# Mutating a minibinder against Helicobacter pylori beta-lactamase

Target, beta-lactamase from Helicobacter pylori: MAEPTPEELVLLGIKSYEKQDFSKAKGYFEKACDLNNGGGCSNLGVLYQNGEGVEKNLIKAAYLYSRACELKGSDGCGALGVLYYNGDGVKQDSKKAVALFEKACKLGYKKACEMLKELR

Starting binder: PSSGGTPQEQQEEIEELERQLRMAQLILAMIRGIPDEGQPPMFPLSQEIIDAQEERVRKLRERLRRARQ

Modelled complex:
Amino acid sequence: MAEPTPEELVLLGIKSYEKQDFSKAKGYFEKACDLNNGGGCSNLGVLYQNGEGVEKNLIKAAYLYSRACELKGSDGCGALGVLYYNGDGVKQDSKKAVALFEKACKLGYKKACEMLKELR
Amino acid sequence: PSSGGTPQEQQEEIEELERQLRMAQLILAMIRGIPDEGQPPMFPLSQEIIDAQEERVRKLRERLRRARQ
């Protein structure tokens, strides 16, 4: 029983990231995302958004956040919503951004719910 | 032109900037996340993303300050 779970892979990725070992962090987040862990996909998206251990690619970041959102990761839905609101790597679309913030809220990200109340 | 717009146009610009600033501030609060209920920050590993949104807020405040002059 020596193989890490998807959750353990994310934690290893975070530890590597904190040490600025982005190549190792990328490897751990990729493995977690391949195992359908939303946190793995969203953290890999952060690496692509910032160009850390990979060439910066906002289109790839948006794809990874979309996959995290589909895997019920509220942070992925919120992150994708921010990219759509700002037009970063996707065509700017405030209606889509709001829909994604609504999905993040429904998935339990209470800050998104609070933000939506201020918009109304 | 002495002002770059009528008083009504200036007021509409100010209101648009105020709306943009409020939204940018709400997004910043959301991405920082306050883990008071075990809710993690949306971008917990990336100070660069937080810094970029802080800069957007700063630029909007400056534009609003200029528009109000």

All structures and binding outcomes here are computed predictions, and none has been measured.

## 1. I49L

Can the I49L candidate out-bind the starting binder, the first baseline? No, it is predicted to fall short.

In the binder's second helix, I49 rests against target Q49 and N50. With leucine, the complex cannot be modelled reliably. Leucine is as large as isoleucine but branches farther from the backbone, so its shape may fit poorly here. I49 stays.

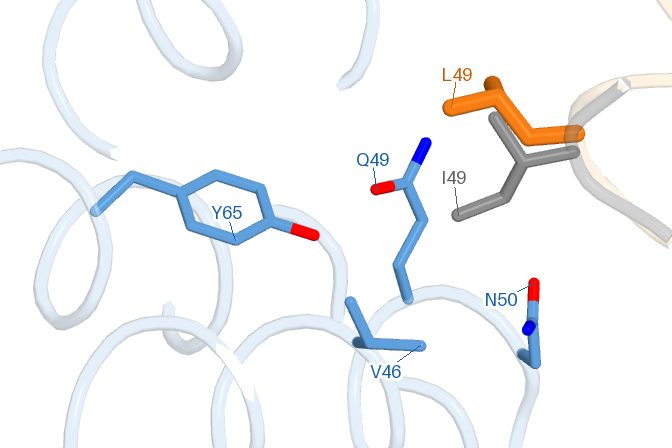
I49L overlaid on the baseline's pose near target V46, Q49, N50 and Y65, with the old side chain gray, the new one orange and target residues blue. Dashes in these pictures mark polar contacts in a single prediction; only those that persist from model to model count as bonds in the text.

## 2. M42H

Weaker or stronger: the binder with M42H? Neither, according to the prediction.

Binder loop residue M42 lies against target D75, whereas histidine only grazes target N43 and Y109. Elsewhere, binder M30 trades target K111 for G78 and V82, and binder D36 gains a hydrogen bond to the backbone of target K110. These shifts may cancel out, and M42 stays.

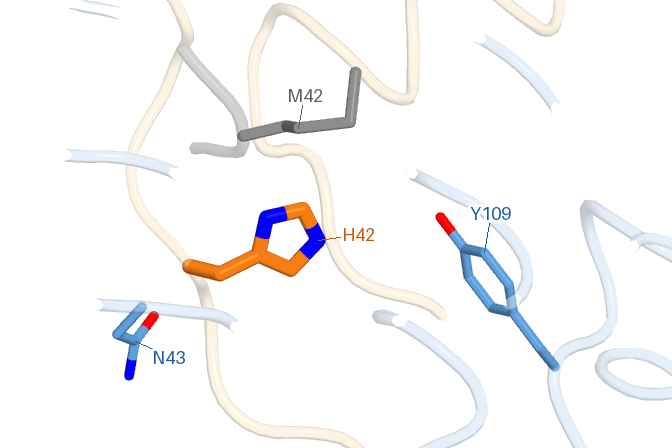
M42H beside target N43 and Y109, with the old binder overlaid on the new pose.

## 3. P40N

True or false: P40N makes the design a weaker binder. False; its predicted binding barely shifts.

Neither proline nor asparagine keeps in touch with the target from this loop position, which may explain the tolerance. Binder M30 picks up target G78 and binder D36 picks up target K110, without evident benefit. The baseline stands.

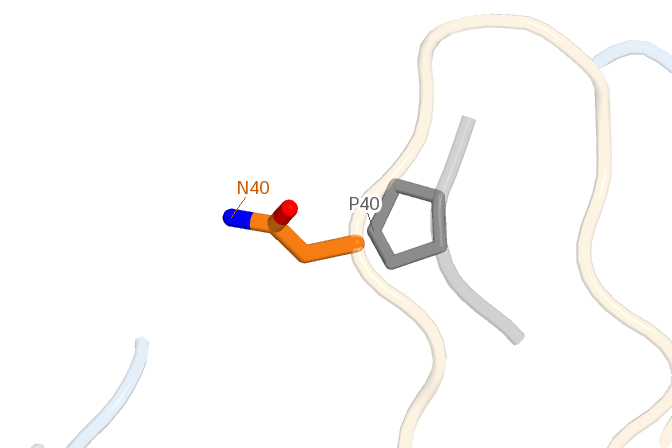
P40N, with no target residue near enough to draw.

## 4. M23F

Claim: the M23F candidate binds better than the baseline. Agree or disagree? Disagree; it is predicted to bind worse.

From the binder's first helix, M23 nestles against target Y85, M115 and L119. Phenylalanine leaves the binder without a dependable placement. It is also hydrophobic, but its rigid ring may not adapt to this patch as methionine's flexible chain does. M23 is kept.

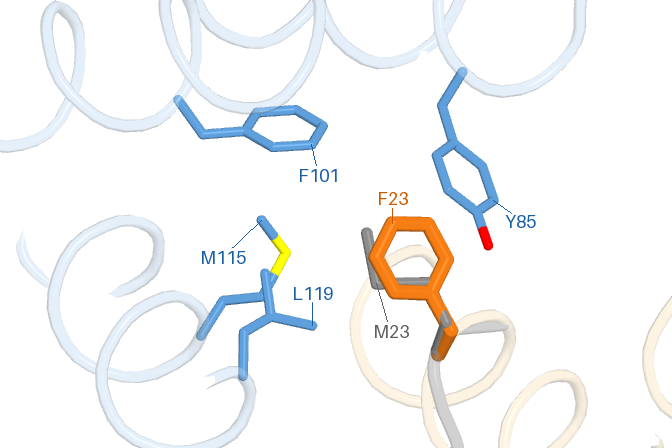
M23F overlaid on the baseline's pose, near target Y85, F101, M115 and L119.

## 5. I27F

Is I27F predicted to strengthen or weaken binding? It is predicted to weaken it.

Binder I27, a helical turn beyond M23, makes nonpolar contact with target V82 and Y85. No trustworthy bound arrangement emerges with phenylalanine, possibly because the larger ring crowds the space between the helix and the target. I27 is kept.

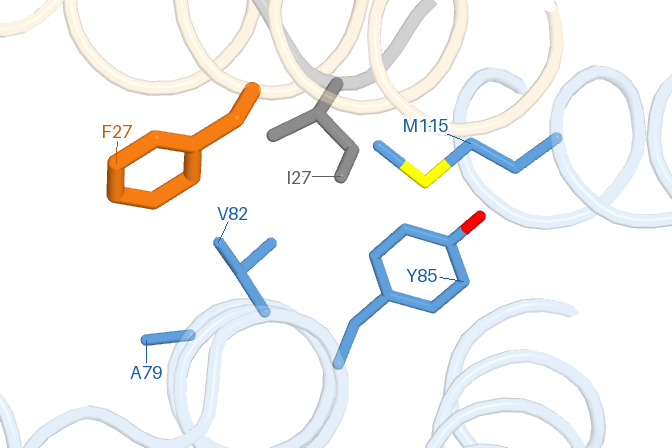
I27F among target A79, V82, Y85 and M115.

## 6. I49S

Can the I49S candidate out-bind the baseline? No, the prediction is a tie.

Serine gives up isoleucine's contacts with target Q49 and N50. Meanwhile binder D36 engages target K110 and K111, binder F43 reaches target Y17, and binder M30 leaves K111. The packing at position 49 thus seems dispensable, suggesting that leucine's problem is an awkward shape more than a lost contact. The baseline is unchanged.

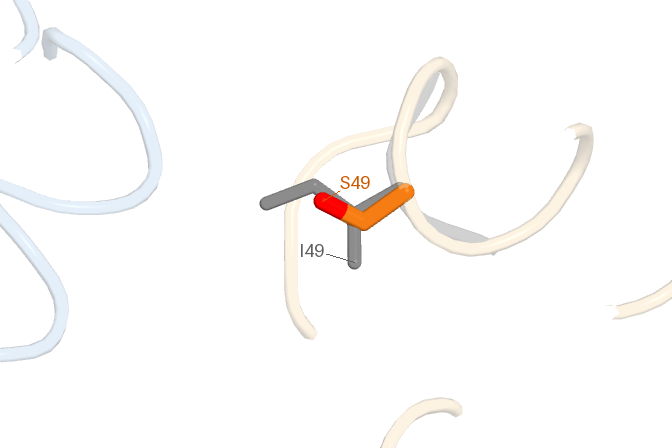
I49S, with the old binder overlaid on the new pose and no target residue close enough to show.

## 7. I27Y

Weaker or stronger: the binder with I27Y? Weaker, as computed.

Isoleucine's fit against target V82 and Y85 again gives way to an uncertain complex. Tyrosine adds a hydroxyl to phenylalanine's ring, and the setback with both points to aromatic bulk as the likely difficulty. The binder retains I27.

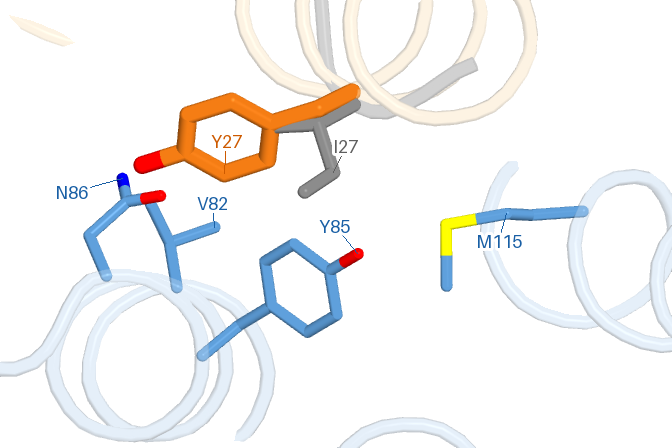
I27Y overlaid on the baseline's pose, near target V82, Y85, N86 and M115.

## 8. M23W

True or false: M23W makes the design a weaker binder. True, it is expected to become weaker.

Tryptophan puts a fused double ring where methionine meets target Y85, M115 and L119, and the binder finds no convincing position. As with phenylalanine, either size or shape could be responsible. The mutation is dropped.

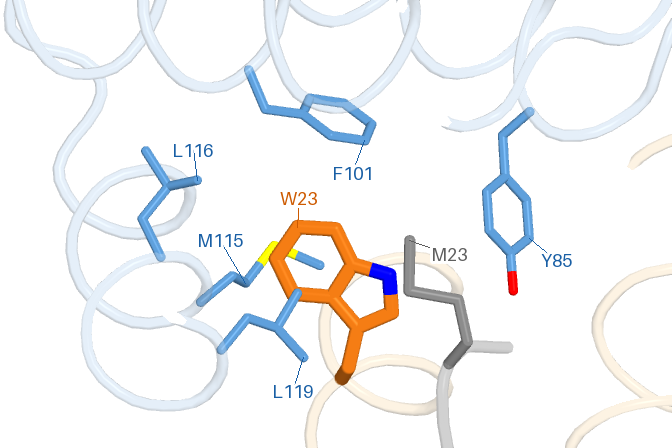
M23W among target Y85, F101, M115, L116 and L119.

## 9. M23L

Claim: the M23L candidate binds better than the baseline. Agree or disagree? Disagree; its modelled binding is worse.

Even leucine, hydrophobic and close to methionine in size, yields no reliable complex, so bulk alone cannot explain the results at binder position 23. The patch formed by target Y85, M115 and L119 probably suits an unbranched, flexible chain. M23 remains.

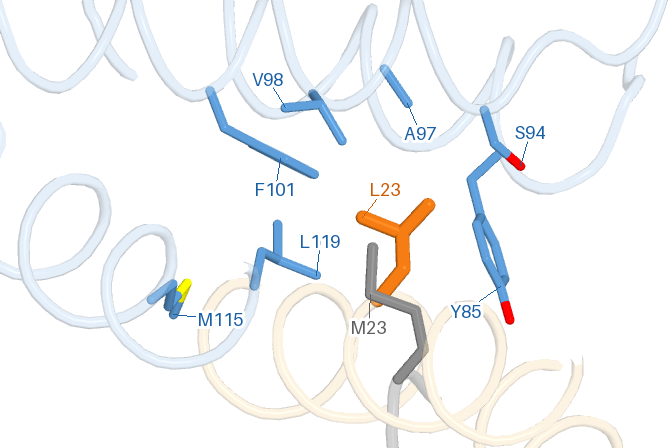
M23L with nearby target residues including Y85, F101, M115 and L119.

## 10. F43V

Is F43V predicted to strengthen or weaken binding? It is predicted to strengthen it greatly.

In the binder's loop, F43 touches target V46 and A79. Valine instead settles against target I14, Y17, F29 and V46, and its backbone hydrogen-bonds to target N43. Binder Q39 gains a hydrogen bond to target S74, binder M23 reaches target F101, and binder M30 exchanges target K111 for G78.

The smaller side chain plausibly lets the loop sit where hydrophobic packing and backbone hydrogen bonding are both possible. This candidate becomes the baseline.

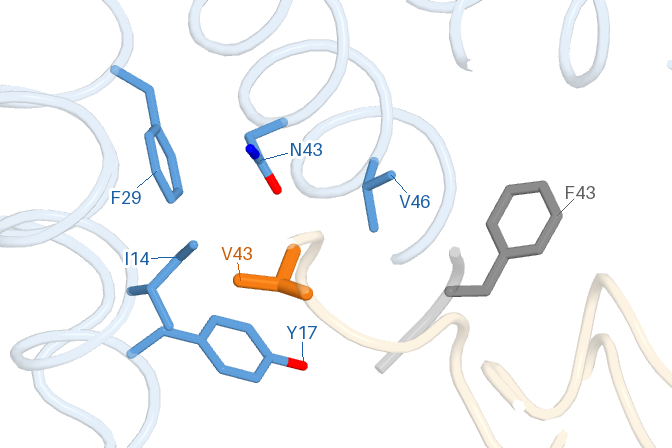
F43V near target I14, Y17, F29, N43 and V46, with the old binder overlaid on the new pose.

## 11. L17I

Can the L17I candidate out-bind the baseline, which now carries V43? No, it is predicted to tie.

Position 17 lies in the binder's first helix, and neither side chain makes lasting contact with the target. A conservative swap there presumably leaves the interface undisturbed. L17 stays.

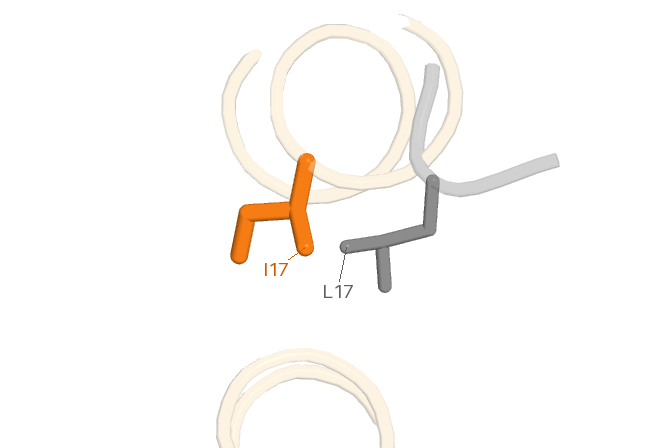
L17I, with no target residue within drawing range.

## 12. L45N

Weaker or stronger: the binder with L45N? Neither; computed binding is about the same.

Binder loop residue L45 leans on target V46 and Q49, and asparagine replaces that packing with a hydrogen bond to Q49. The binder also gains contacts with target K110 and K111 while losing others with G78 and N86. The polar interaction may roughly repay the lost packing. L45N is not carried forward.

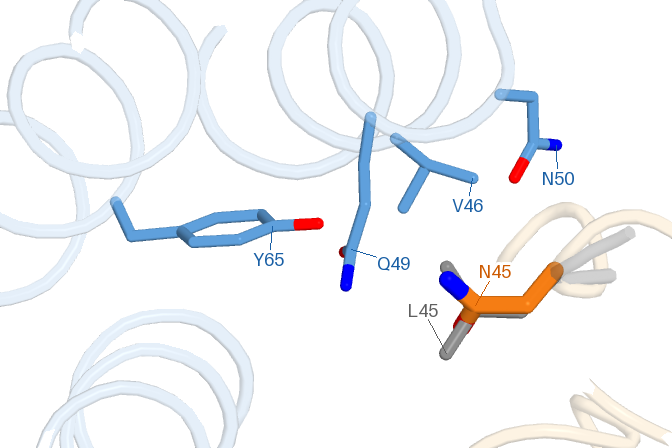
L45N beside target V46, Q49, N50 and Y65.

## 13. L45Y

True or false: L45Y makes the design a weaker binder. False, it is predicted to become a stronger one.

Tyrosine keeps leucine's partners, target V46 and Q49. Binder R19 now meets target E118, while binder V43 loses target I14. The broad ring may cover the same surface more fully, though the contacts alone do not explain the gain. Y45 joins V43 in the baseline.

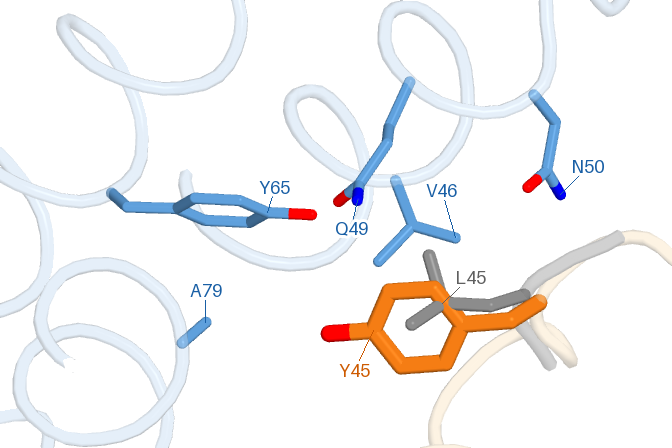
L45Y beside target V46, Q49, N50, Y65 and A79.

## 14. D36M

Claim: the D36M candidate binds better than the baseline. Agree or disagree? Disagree; the prediction is about equal.

In the binder's loop, D36 lies against target Y109 and hydrogen-bonds to the backbone of target K110. Methionine preserves the Y109 contact but loses the bond, and binder R19 parts from target E118. That hydrogen bond apparently adds little on balance, perhaps because water competes for it. D36 stays.

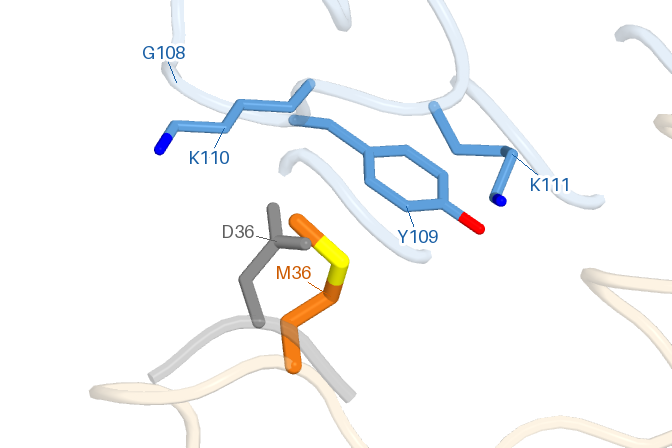
D36M next to target G108, Y109, K110 and K111.

## 15. I31Y

Is I31Y predicted to strengthen or weaken binding? It is predicted to strengthen it.

I31, in the binder's first helix, has no consistent partner on the target. The longer tyrosine rests against target V82 and hydrogen-bonds to target Q49. A ring tipped with a hydroxyl suits these mixed nonpolar and polar neighbours, and the gain seems to outweigh binder R19 losing target E118 and binder M30 losing target Y109. Y31 enters the baseline.

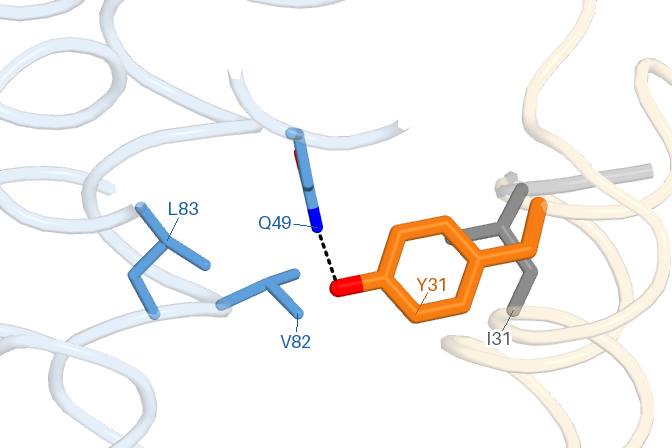
I31Y near target Q49, V82 and L83.

## 16. V43F

Can the V43F candidate out-bind the baseline, now that Y31 and Y45 are present? No, it is predicted to fall short.

Phenylalanine keeps valine's contacts with target I14, Y17, F29 and V46 and also presses on N43 and L47. However, the backbone hydrogen bonds from binder positions 41 and 43 to target N43 disappear. Binder P41 also loses target I14, and binder Q39 loses its bond to target S74.

New contacts from binder I34 to target K111 and binder M42 to target Y109 do not compensate. The ring touches more residues, but probably displaces the loop. V43 stays.

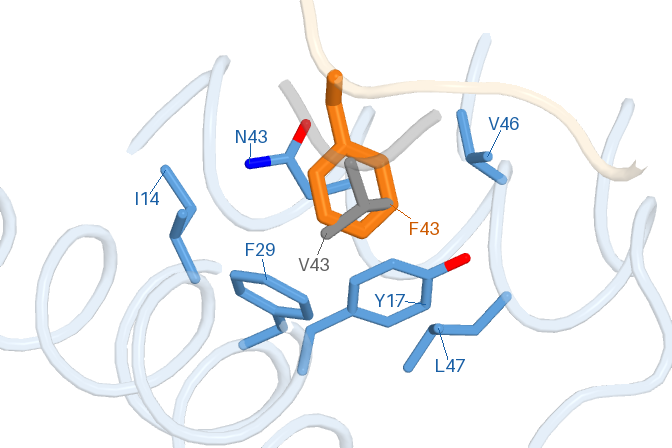
V43F among target I14, Y17, F29, N43, V46 and L47.

## What this target wants from a binder

The best design carries I31Y, F43V and L45Y, and is predicted to bind far better than the start, with a confidently modelled interface.

Its sequence: PSSGGTPQEQQEEIEELERQLRMAQLILAMYRGIPDEGQPPMVPYSQEIIDAQEERVRKLRERLRRARQ

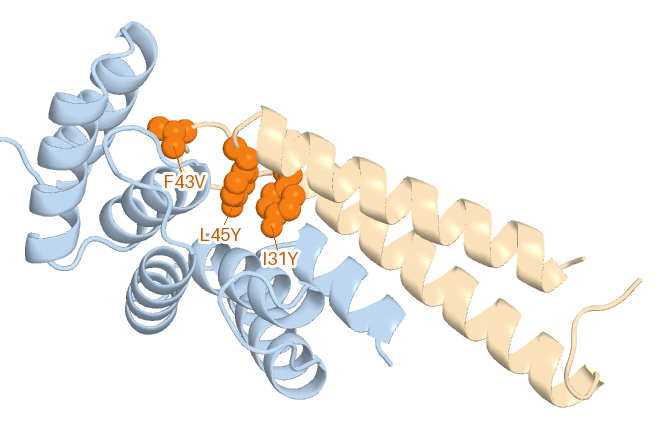
The final complex, with the target pale blue, the binder pale orange and side chains that differ from the start shown as orange spheres.

On the binder's first helix, the predictions favor a hydrophobic face of M23, L26, I27 and M30 against the target surface around V82, Y85 and M115, flanked by a salt bridge from binder R22 to target E118. They favor flexible methionine at 23, compact isoleucine at 27, and a tyrosine at 31 that reaches target Q49 and V82.

In the binder's loop, they favor small, hydrophobic valine at 43, with backbone hydrogen bonds to target N43, and tyrosine at 45 against target V46 and Q49. The second helix adds salt bridges from binder E48 and R56 to target K56 and D88, respectively, though no candidate tests these.

Binder positions 17, 36, 40 and 42 tolerate the mutations tried, and 49 tolerates serine. The predictions argue against aromatic rings at 23 and 27, phenylalanine at 43, and leucine at 23 or 49.